# A nanobody against a Stenotrophomonas DUF1488 protein

The target is a DUF1488 domain-containing protein from Stenotrophomonas: MSEEWIIQIQGYIRRGDARIAAEVCVSTPESVAGETEYRCRVRLSPFWGREVEIAGMDSQQAEKLATDFAKSIIGDELLEDEAGQRIQW

The starting binder is a 126-residue nanobody: QVQLVESGGGLVQPGGSLRLSCAASGSNLGLSLMGWYRQAPGKQRELVAHIFLRGYTTYADSVKGRFTISRDNAKNTVYLQMNSLKPEDTAVYYCNEQRFETSDSDTIYFNNGISWGQGTQVTVSS

Predicted structure:
Amino acid sequence: MSEEWIIQIQGYIRRGDARIAAEVCVSTPESVAGETEYRCRVRLSPFWGREVEIAGMDSQQAEKLATDFAKSIIGDELLEDEAGQRIQW
Amino acid sequence: QVQLVESGGGLVQPGGSLRLSCAASGSNLGLSLMGWYRQAPGKQRELVAHIFLRGYTTYADSVKGRFTISRDNAKNTVYLQMNSLKPEDTAVYYCNEQRFETSDSDTIYFNNGISWGQGTQVTVSS
């Protein structure tokens, strides 16, 4: 779980008595051919529909912006592992 | 066609304040990740602040507590309020927009719309 992901969480959120599968993933930054920016792919199921790309002027900036984007969407949601323990990320 | 126009720069003494504005045309800032960057002579352009789709804000450590980014969707404008200015804040300040597009399925697929303003000079000196 490889150098392709800097954040890779497969867990659950609670909705009433049910648990709903949740995914929080941020990719390692990748350069884009013909451009100077770096981009991270972000998955935030079920909080966001599909993957989104977040760009930065260098790899560290792309990582920070993509991580901050994920946090901005998730807000105060509590993610749990299979055992029901809080996942910190 | 999207255009970003910065304004509000100028010369100010240390400890002073300035408010930068970034007015957008041709886009809806409510669907964008907006940010302020700056570039001092001989240095790389650096991130200063961002405001995200839901109003979440982030700042570079060097400006936390002194600068505030905000957005007025009705005026399609993003602001940077700069207080307690220091000589090291001297730079050209640039507004940046990363636009998100909604597909037929109401899914945001990818960011294809990145725009920069031409910059506004901020000079902090006595």
């Amino acid at each position: 779980m490889s150098e392709e992901w800097i954040i890779q969480i497969q867990g659950y959120i609670r909705r009433g008595d049910a648990r709903i599968a949740a995914e929080v993933c941020v990719s390692t930054p990748e350069s884009v051919a013909g451009e100077t920016e770096y981009r991270c792919r972000v998955r935030l199921s079920p909080f966001w529909g599909r993957e989104v790309e977040i760009a930065g002027m260098d790899s560290q900036q792309a990582e920070k912006l993509a991580t901050d984007f994920a946090k901005s969407i998730i807000g105060d949601e509590l993610l749990e592992d299979e055992a029901g323990q809080r996942i910190q990320w | 066609q999207v255009q970003l126009v910065e304004s509000g720069g100028g010369l100010v003494q240390p400890g002073g304040s300035l408010r930068l504005s970034c007015a957008a045309s041709g886009s809806n800032l409510g669907l964008s990740l907006m940010g302020w960057y700056r570039q001092a002579p001989g240095k790389q352009r650096e991130l200063v602040a961002h405001i995200f789709l839901r109003g979440y804000t982030t700042y570079a450590d060097s400006v936390k507590g002194r600068f505030t980014i905000s957005r007025d969707n009705a005026k399609n404008t993003v602001y940077l309020q700069m207080n307690s200015l220091k000589p090291e804040d001297t730079a050209v300040y640039y507004c940046n927009e990363q636009r998100f597009e909604t597909s037929d399925s109401d899914t945001i697929y990818f960011n294809n719309g990145i725009s920069w303003g031409q910059g506004t000079q901020v000079t902090v000196s006595s």

The target site has three parts: a helix presenting residues from Gln61 to Ile73, a strand running from Val52 to Gly56, and a loop around Trp48. The binder initially lays CDR2 against the helix and CDR3 along the strand and loop, while its framework meets target Met57 and Gln61.

Numbering is sequential along each chain rather than by an antibody scheme. All structures and binding effects here are model predictions, and experiments might show something different. Each variant is made from, and compared with, the current lead, meaning the best binder so far.

## CDR2 and the target helix

How does F52L+R54I+T58K change affinity for the target? It probably lowers it greatly. In the starting binder, Phe52 lies against target Asp68, Phe69 and Ser72, Arg54 hydrogen-bonds to the backbone of target Ile73, and Thr58 touches target Asp68. The variant cannot be placed reliably on the target, and with these helix contacts altered together, no single mutation takes the blame.

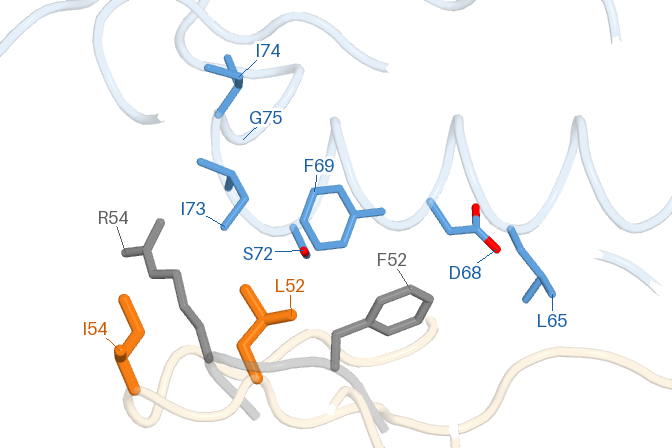
F52L and R54I near target Asp68, Phe69, Ser72 and Ile73, with old side chains gray, new ones orange and target residues blue. Here and below, any dashes link polar atoms that lie close in one sampled model; some don't hold up in repeat predictions, and the text doesn't count them.

Is R54L alone a gain, a loss or neutral for binding? A predicted loss. Binder Arg54 both rests against target Ile73 and bonds to its backbone. Leucine's side chain cannot donate a hydrogen bond, which may be the cost, although the variant's position is too uncertain to confirm this.

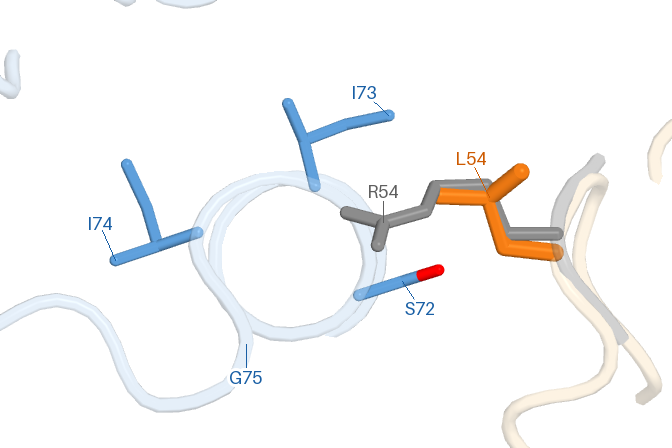
R54L beside target Ser72, Ile73, Ile74 and Gly75.

Suppose F52Q were present: would the nanobody bind more poorly? Yes, it is expected to. Glutamine puts a flexible, polar group where a flat ring covers target Asp68, Phe69 and Ser72. Again no dependable complex emerges, but both variants that remove binder Phe52 lose ground, suggesting that this patch suits an aromatic ring.

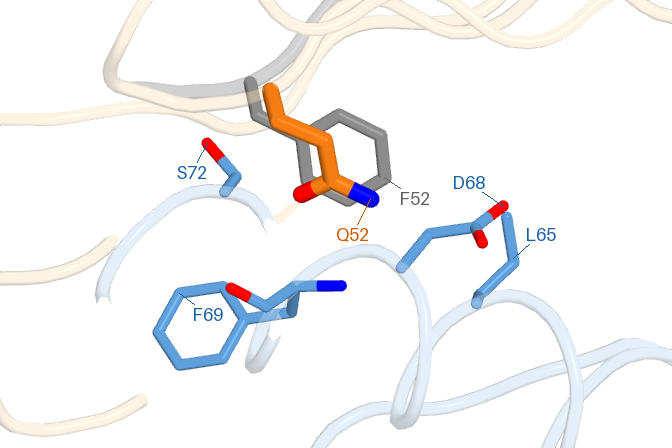
F52Q facing target Leu65, Asp68, Phe69 and Ser72.

## Around the target's Trp48 loop

What would you expect T107V to do to binding strength, if anything? Probably next to nothing. In CDR3, Thr107 only grazes target Gly49 and Arg50. Valine, similar in shape but nonpolar, settles against target Arg50 and makes a backbone hydrogen bond with target Glu51, while framework Leu47 loses target Gln61. These changes may cancel, and the mutation is not kept.

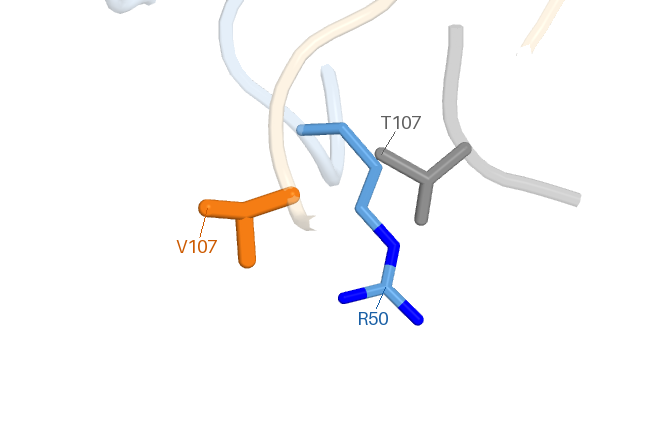
T107V near target Arg50, with the old binder overlaid on the new pose.

What consequence does L53P have for binding? Predicted binding becomes stronger, and this variant becomes the current lead. Leu53 of CDR2 leans on target Trp48, whereas proline just brushes target Phe69. In CDR3, Tyr109 moves from target Arg50 to Trp48, and Ile108 and Asn111 pick up target Arg50 and Glu53, respectively. Since proline touches so little, it may help by stiffening CDR2 or making room for CDR3.

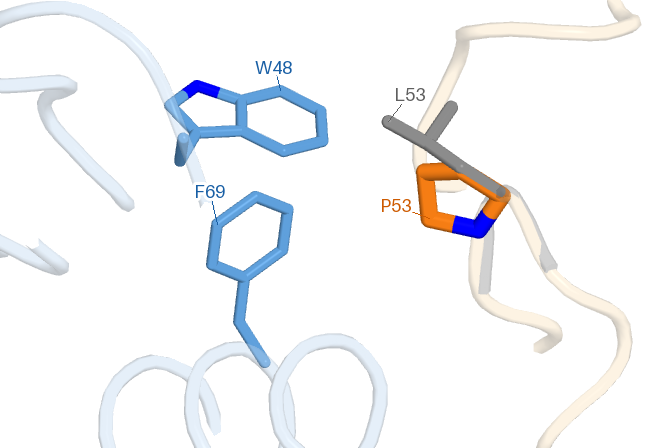
L53P with target Trp48 and Phe69.

## The helix face and the neighboring CDR3 contacts

How does Y56L+Q98Y+N111K affect affinity? It probably lowers it sharply. In the current lead, Tyr56 touches target Ser72, while Gln98 and Asn111 hydrogen-bond to the target backbone at Ala55 and Glu53. A bulky ring and a long, charged chain plausibly fit that strand less well than the two amides, but the variant yields no trustworthy arrangement to inspect.

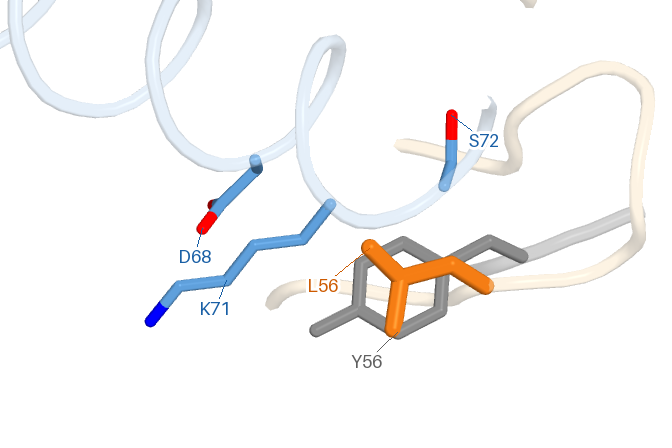
Y56L near target Asp68, Lys71 and Ser72.

Would you call H50F a gain, a loss or neutral? A computed gain, and it joins L53P in the current lead. Both rings at this CDR2 position sit on target Leu65, but phenylalanine is more hydrophobic and probably the better partner for leucine. Binder Phe52 now reaches that leucine too, and binder Thr58 hydrogen-bonds to target Lys64 and Asp68, although binder Tyr109 leaves target Trp48.

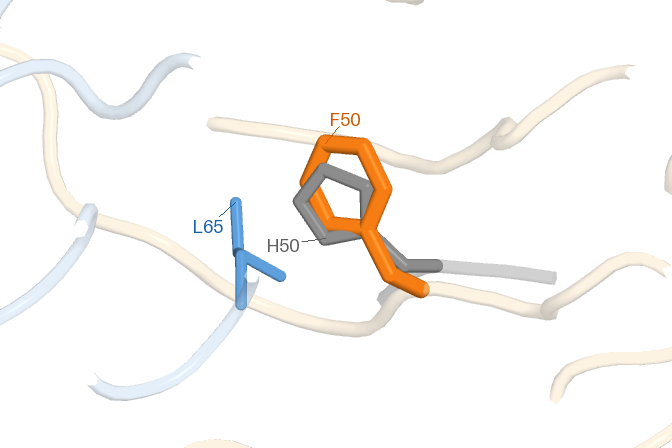
H50F against target Leu65.

With I108N, would this become a poorer binder? No, it is predicted to be about as good as before. Isoleucine and asparagine both merely skim target Arg50, so polarity seems to matter little at this CDR3 position. The current lead stays.

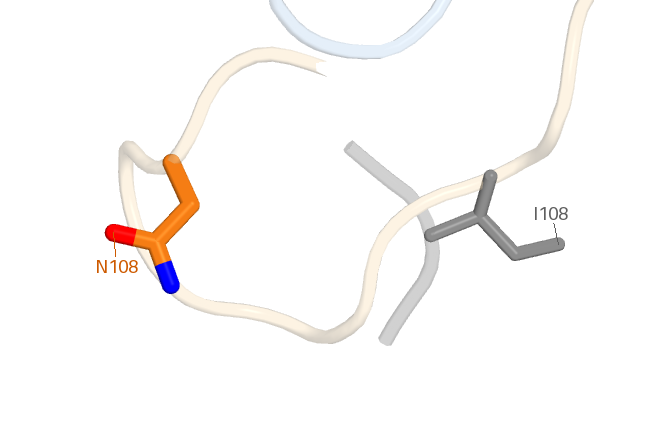
I108N, with the old binder overlaid on the new pose and no target residue near enough to draw.

What should Y56R+I108N+N112S do to the strength of binding? Probably strengthen it, and all three mutations are carried forward. Binder Arg56 keeps tyrosine's contacts with target Asp68 and Ser72 and adds a salt bridge to that aspartate, though it also lies against the positive target Lys71. In CDR3, Asn108 rests on target Arg50, Tyr109 regains target Trp48, and Thr107 meets target Phe47 and pairs backbones with target Gly49. Binder position 112 makes no lasting contact either way. The salt bridge is an attractive explanation, given that I108N alone is neutral, but no variant isolates it.

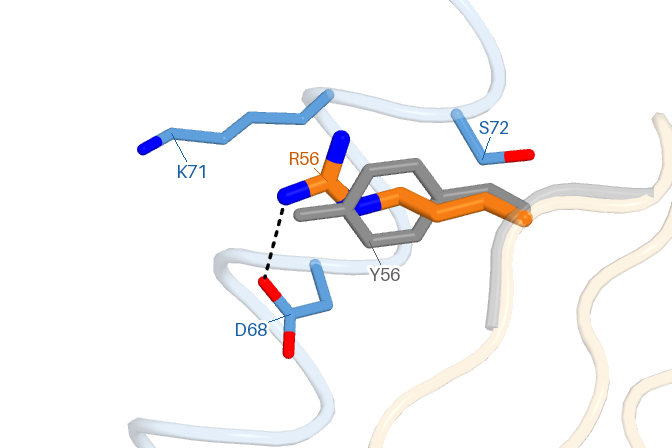
Y56R among target Asp68, Lys71 and Ser72.

## CDR3 along the target loop and strand

What follows for binding from F50Y+T107I+Y109Q? Modelled binding becomes much weaker. Binder Tyr50 still covers target Leu65, but Ile107 gives up threonine's hold on target Phe47 and Gly49. Binder Gln109 trades target Trp48 for glancing contact with Glu51 and Glu53, and binder Asn108 leaves target Arg50. Release of the target loop is a likely cause, though the added hydroxyl at binder position 50 may contribute.

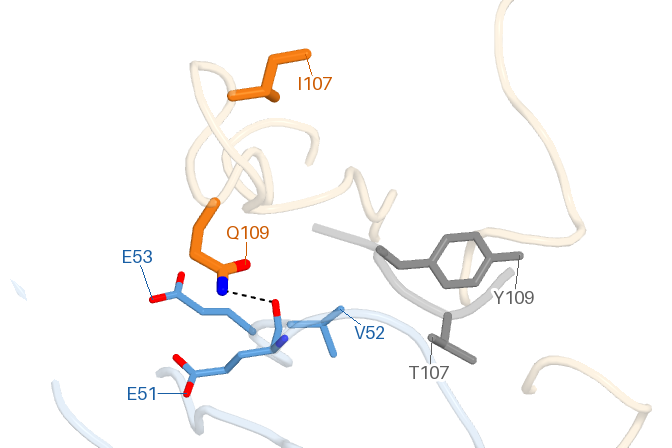
T107I and Y109Q near target Glu51, Val52 and Glu53, with the old binder overlaid on the new pose.

How does affinity respond to G55I+R56Y+Y109L? It probably falls a long way. Binder Tyr56 touches the same helix residues as arginine but cannot form the salt bridge. Binder Leu109 stays on target Trp48, and Ile55, like the glycine it replaces, finds no steady partner. Binder Phe100, Thr107 and Asn111 lose target Trp48, Phe47 and Val52, respectively, so the damage may be spread across both CDRs.

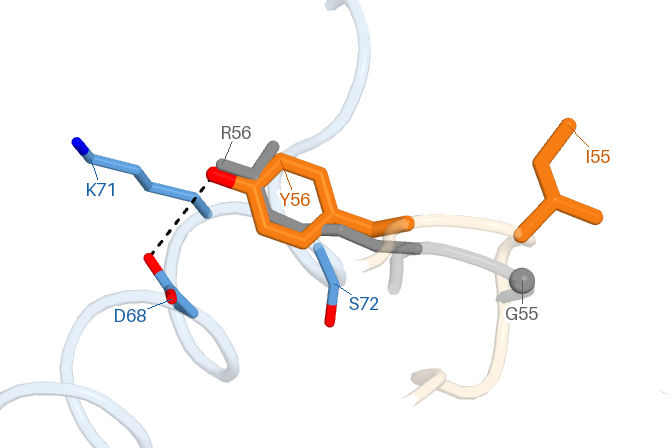
R56Y and G55I with target Asp68, Lys71 and Ser72.

Does L31R+Y109F+N111I count as a gain, a loss or neutral? A large predicted loss. Binder Asn111 lies along target Val52 and Glu53, bonding to the latter's backbone, and isoleucine keeps none of this. Binder Phe109 slips off target Trp48, and Arg31 in CDR1 loses leucine's faint touch on the same residue. The salt bridge from binder Arg56 also disappears, leaving several possible causes.

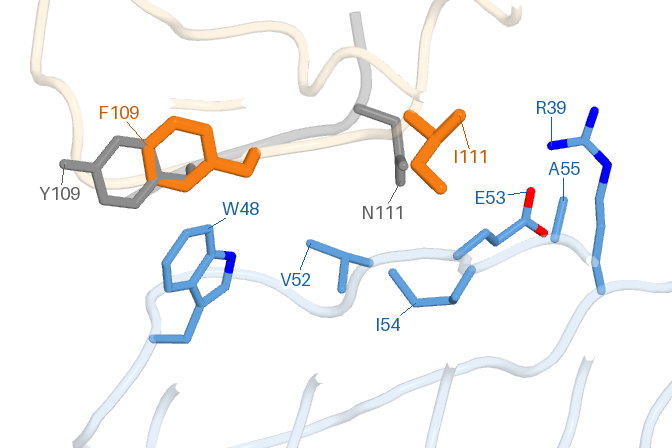
Y109F and N111I with target Trp48 and the strand from Val52 to Ala55.

Suppose only Q98I were present: would binding suffer? Yes, it is predicted to suffer badly. Binder Gln98 sits against target Ala55 and hydrogen-bonds to its backbone, while isoleucine hardly reaches target Ile54 and Ala55. Binder Asn108 also loses target Arg50. A strand with hydrophobic side chains still has a polar backbone, and this one seems to need a well-placed amide, consistent with the earlier variant containing Q98Y.

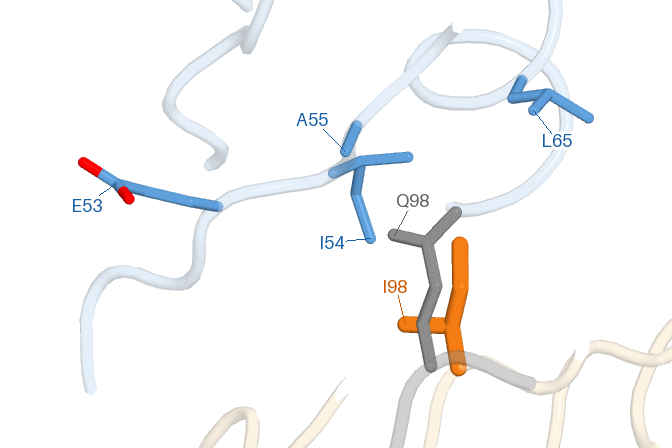
Q98I beside target Glu53, Ile54, Ala55 and Leu65.

What would you expect of binding with Y59D+N111D+I114S? It probably weakens. Binder Asp111 loses asparagine's bond to the target backbone and brings a negative charge close to target Glu53. Binder Ser114 gains a hydrogen bond to target Glu37, and binder position 59 remains marginal to target Lys64. Position 111 is the natural suspect, since the variants with lysine or isoleucine there also lose, but it is never changed alone.

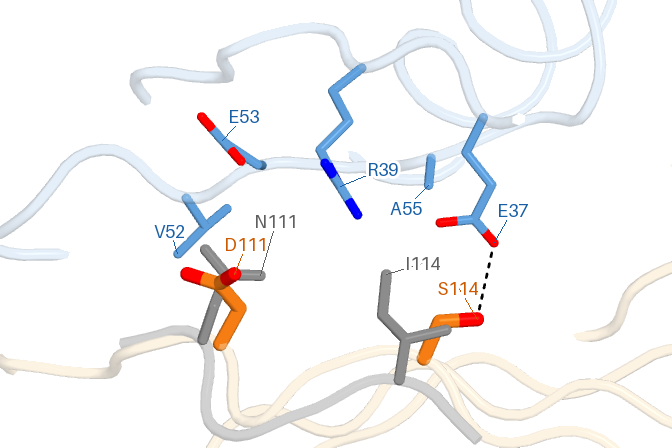
N111D and I114S near target Glu37, Arg39 and Glu53.

What consequence does Y109D have? Binding is computed to become weaker. Tyrosine's ring lies on target Trp48, whereas aspartate only brushes target Arg50, despite their opposite charges. Binder Thr107 and Asn108 lose their contacts with the target loop as well, suggesting that the tyrosine helps seat this stretch of CDR3.

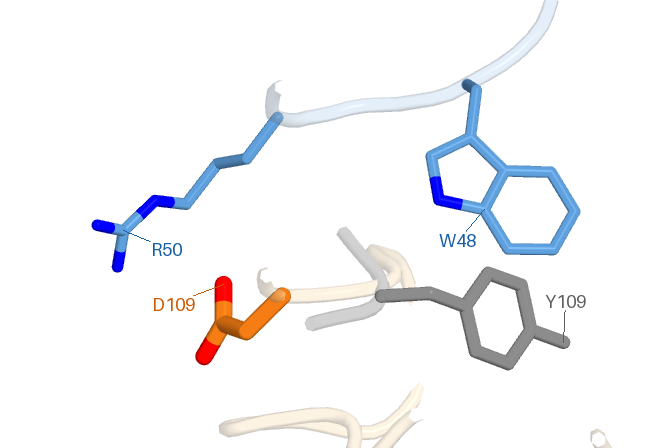
Y109D with target Trp48 and Arg50.

## CDR1 and the contacts across loop and helix

How does L31F+T58S+F100Y change affinity? It probably lowers it substantially. Binder Phe100 spans target Trp48, Val52, Ile54 and Phe69, but tyrosine retains only the valine and isoleucine, perhaps because its hydroxyl suits this hydrophobic cluster poorly. Binder Ser58 keeps the bond to target Asp68 but drops the one to Lys64, and binder Arg56 loses its salt bridge. Closer contact between binder Phe31 and target Trp48 does not rescue the combination.

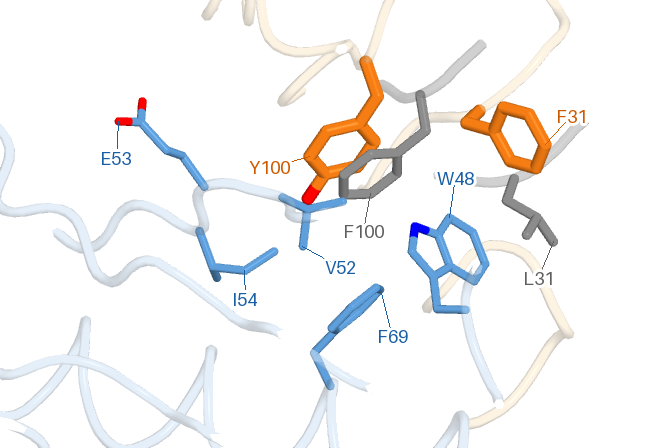
F100Y and L31F around target Trp48, Val52, Ile54 and Phe69.

Is R56Y+T107D+N108I a gain, a loss or neutral? A large loss is predicted. The salt bridge to target Asp68 goes, binder Asp107 loses the backbone bond to target Gly49, and binder position 108 shifts from target Arg50 to Gly49. Binder Phe52, Pro53 and Phe100 also shed hydrophobic contacts. Both variants that restore Tyr56 fare badly, which supports arginine there without proving the case.

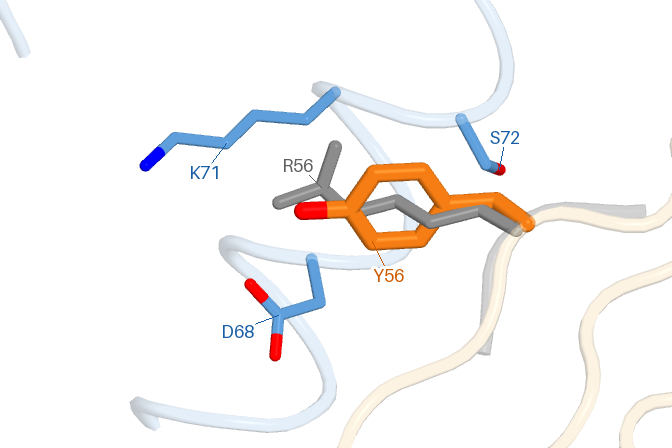
R56Y facing target Asp68, Lys71 and Ser72.

Would L29V make this a poorer binder? Yes, according to the prediction. Neither side chain at this CDR1 position has a stable contact with the target, so direct contacts do not explain the result. Binder Leu33 gains target Ile54 while binder Arg56 loses its salt bridge, hinting at an indirect shift in the loops.

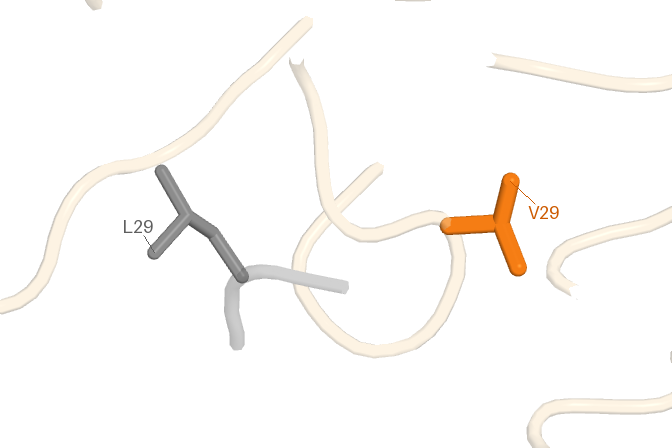
L29V, with the old binder overlaid on the new pose and no target residue within drawing range.

## The whole interface

The best design carries H50F+L53P+Y56R+I108N+N112S and is predicted to bind far better than the starting nanobody.

Its sequence is: QVQLVESGGGLVQPGGSLRLSCAASGSNLGLSLMGWYRQAPGKQRELVAFIFPRGRTTYADSVKGRFTISRDNAKNTVYLQMNSLKPEDTAVYYCNEQRFETSDSDTNYFNSGISWGQGTQVTVSS

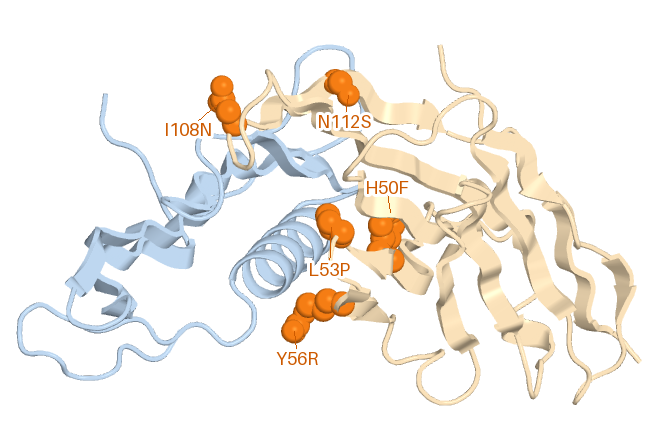
The final complex, with the target pale blue, the binder pale orange and side chains that differ from the start as orange spheres.

So what does this target want? Along its helix, the predictions favor hydrophobic rings bordered by polar partners. Binder Phe50 and Phe52 cover target Leu65, and Phe52 and the compact Pro53 meet target Phe69. Around them, binder Arg54 bonds to the backbone of target Ile73, Arg56 pairs with target Asp68, and Thr58 bonds to target Lys64 and Asp68. Framework Tyr37, Leu47 and Trp116 extend the interface over target Met57 and Gln61, though no variant tests them.

Along the target's strand and loop, the predictions favor amides at binder positions 98 and 111 to bond with the backbone, phenylalanine at 100 for the hydrophobic cluster, and Tyr109 on target Trp48 with binder Thr107 seated nearby. Binder position 108 accepts either isoleucine or asparagine. Single mutations support the choices at 50, 52, 53, 54, 98 and 109, while those at 56, 58, 100, 107 and 111 rest on combinations.

The predictions argue against trading backbone-bonding side chains for hydrophobic ones, replacing binder Phe52 or Tyr109 with smaller polar residues and, less certainly, adding hydroxyls to binder Phe50 or Phe100 or placing an acid beside target Glu53. They also favor keeping binder Leu29, since even a conservative change away from the interface can cost predicted affinity.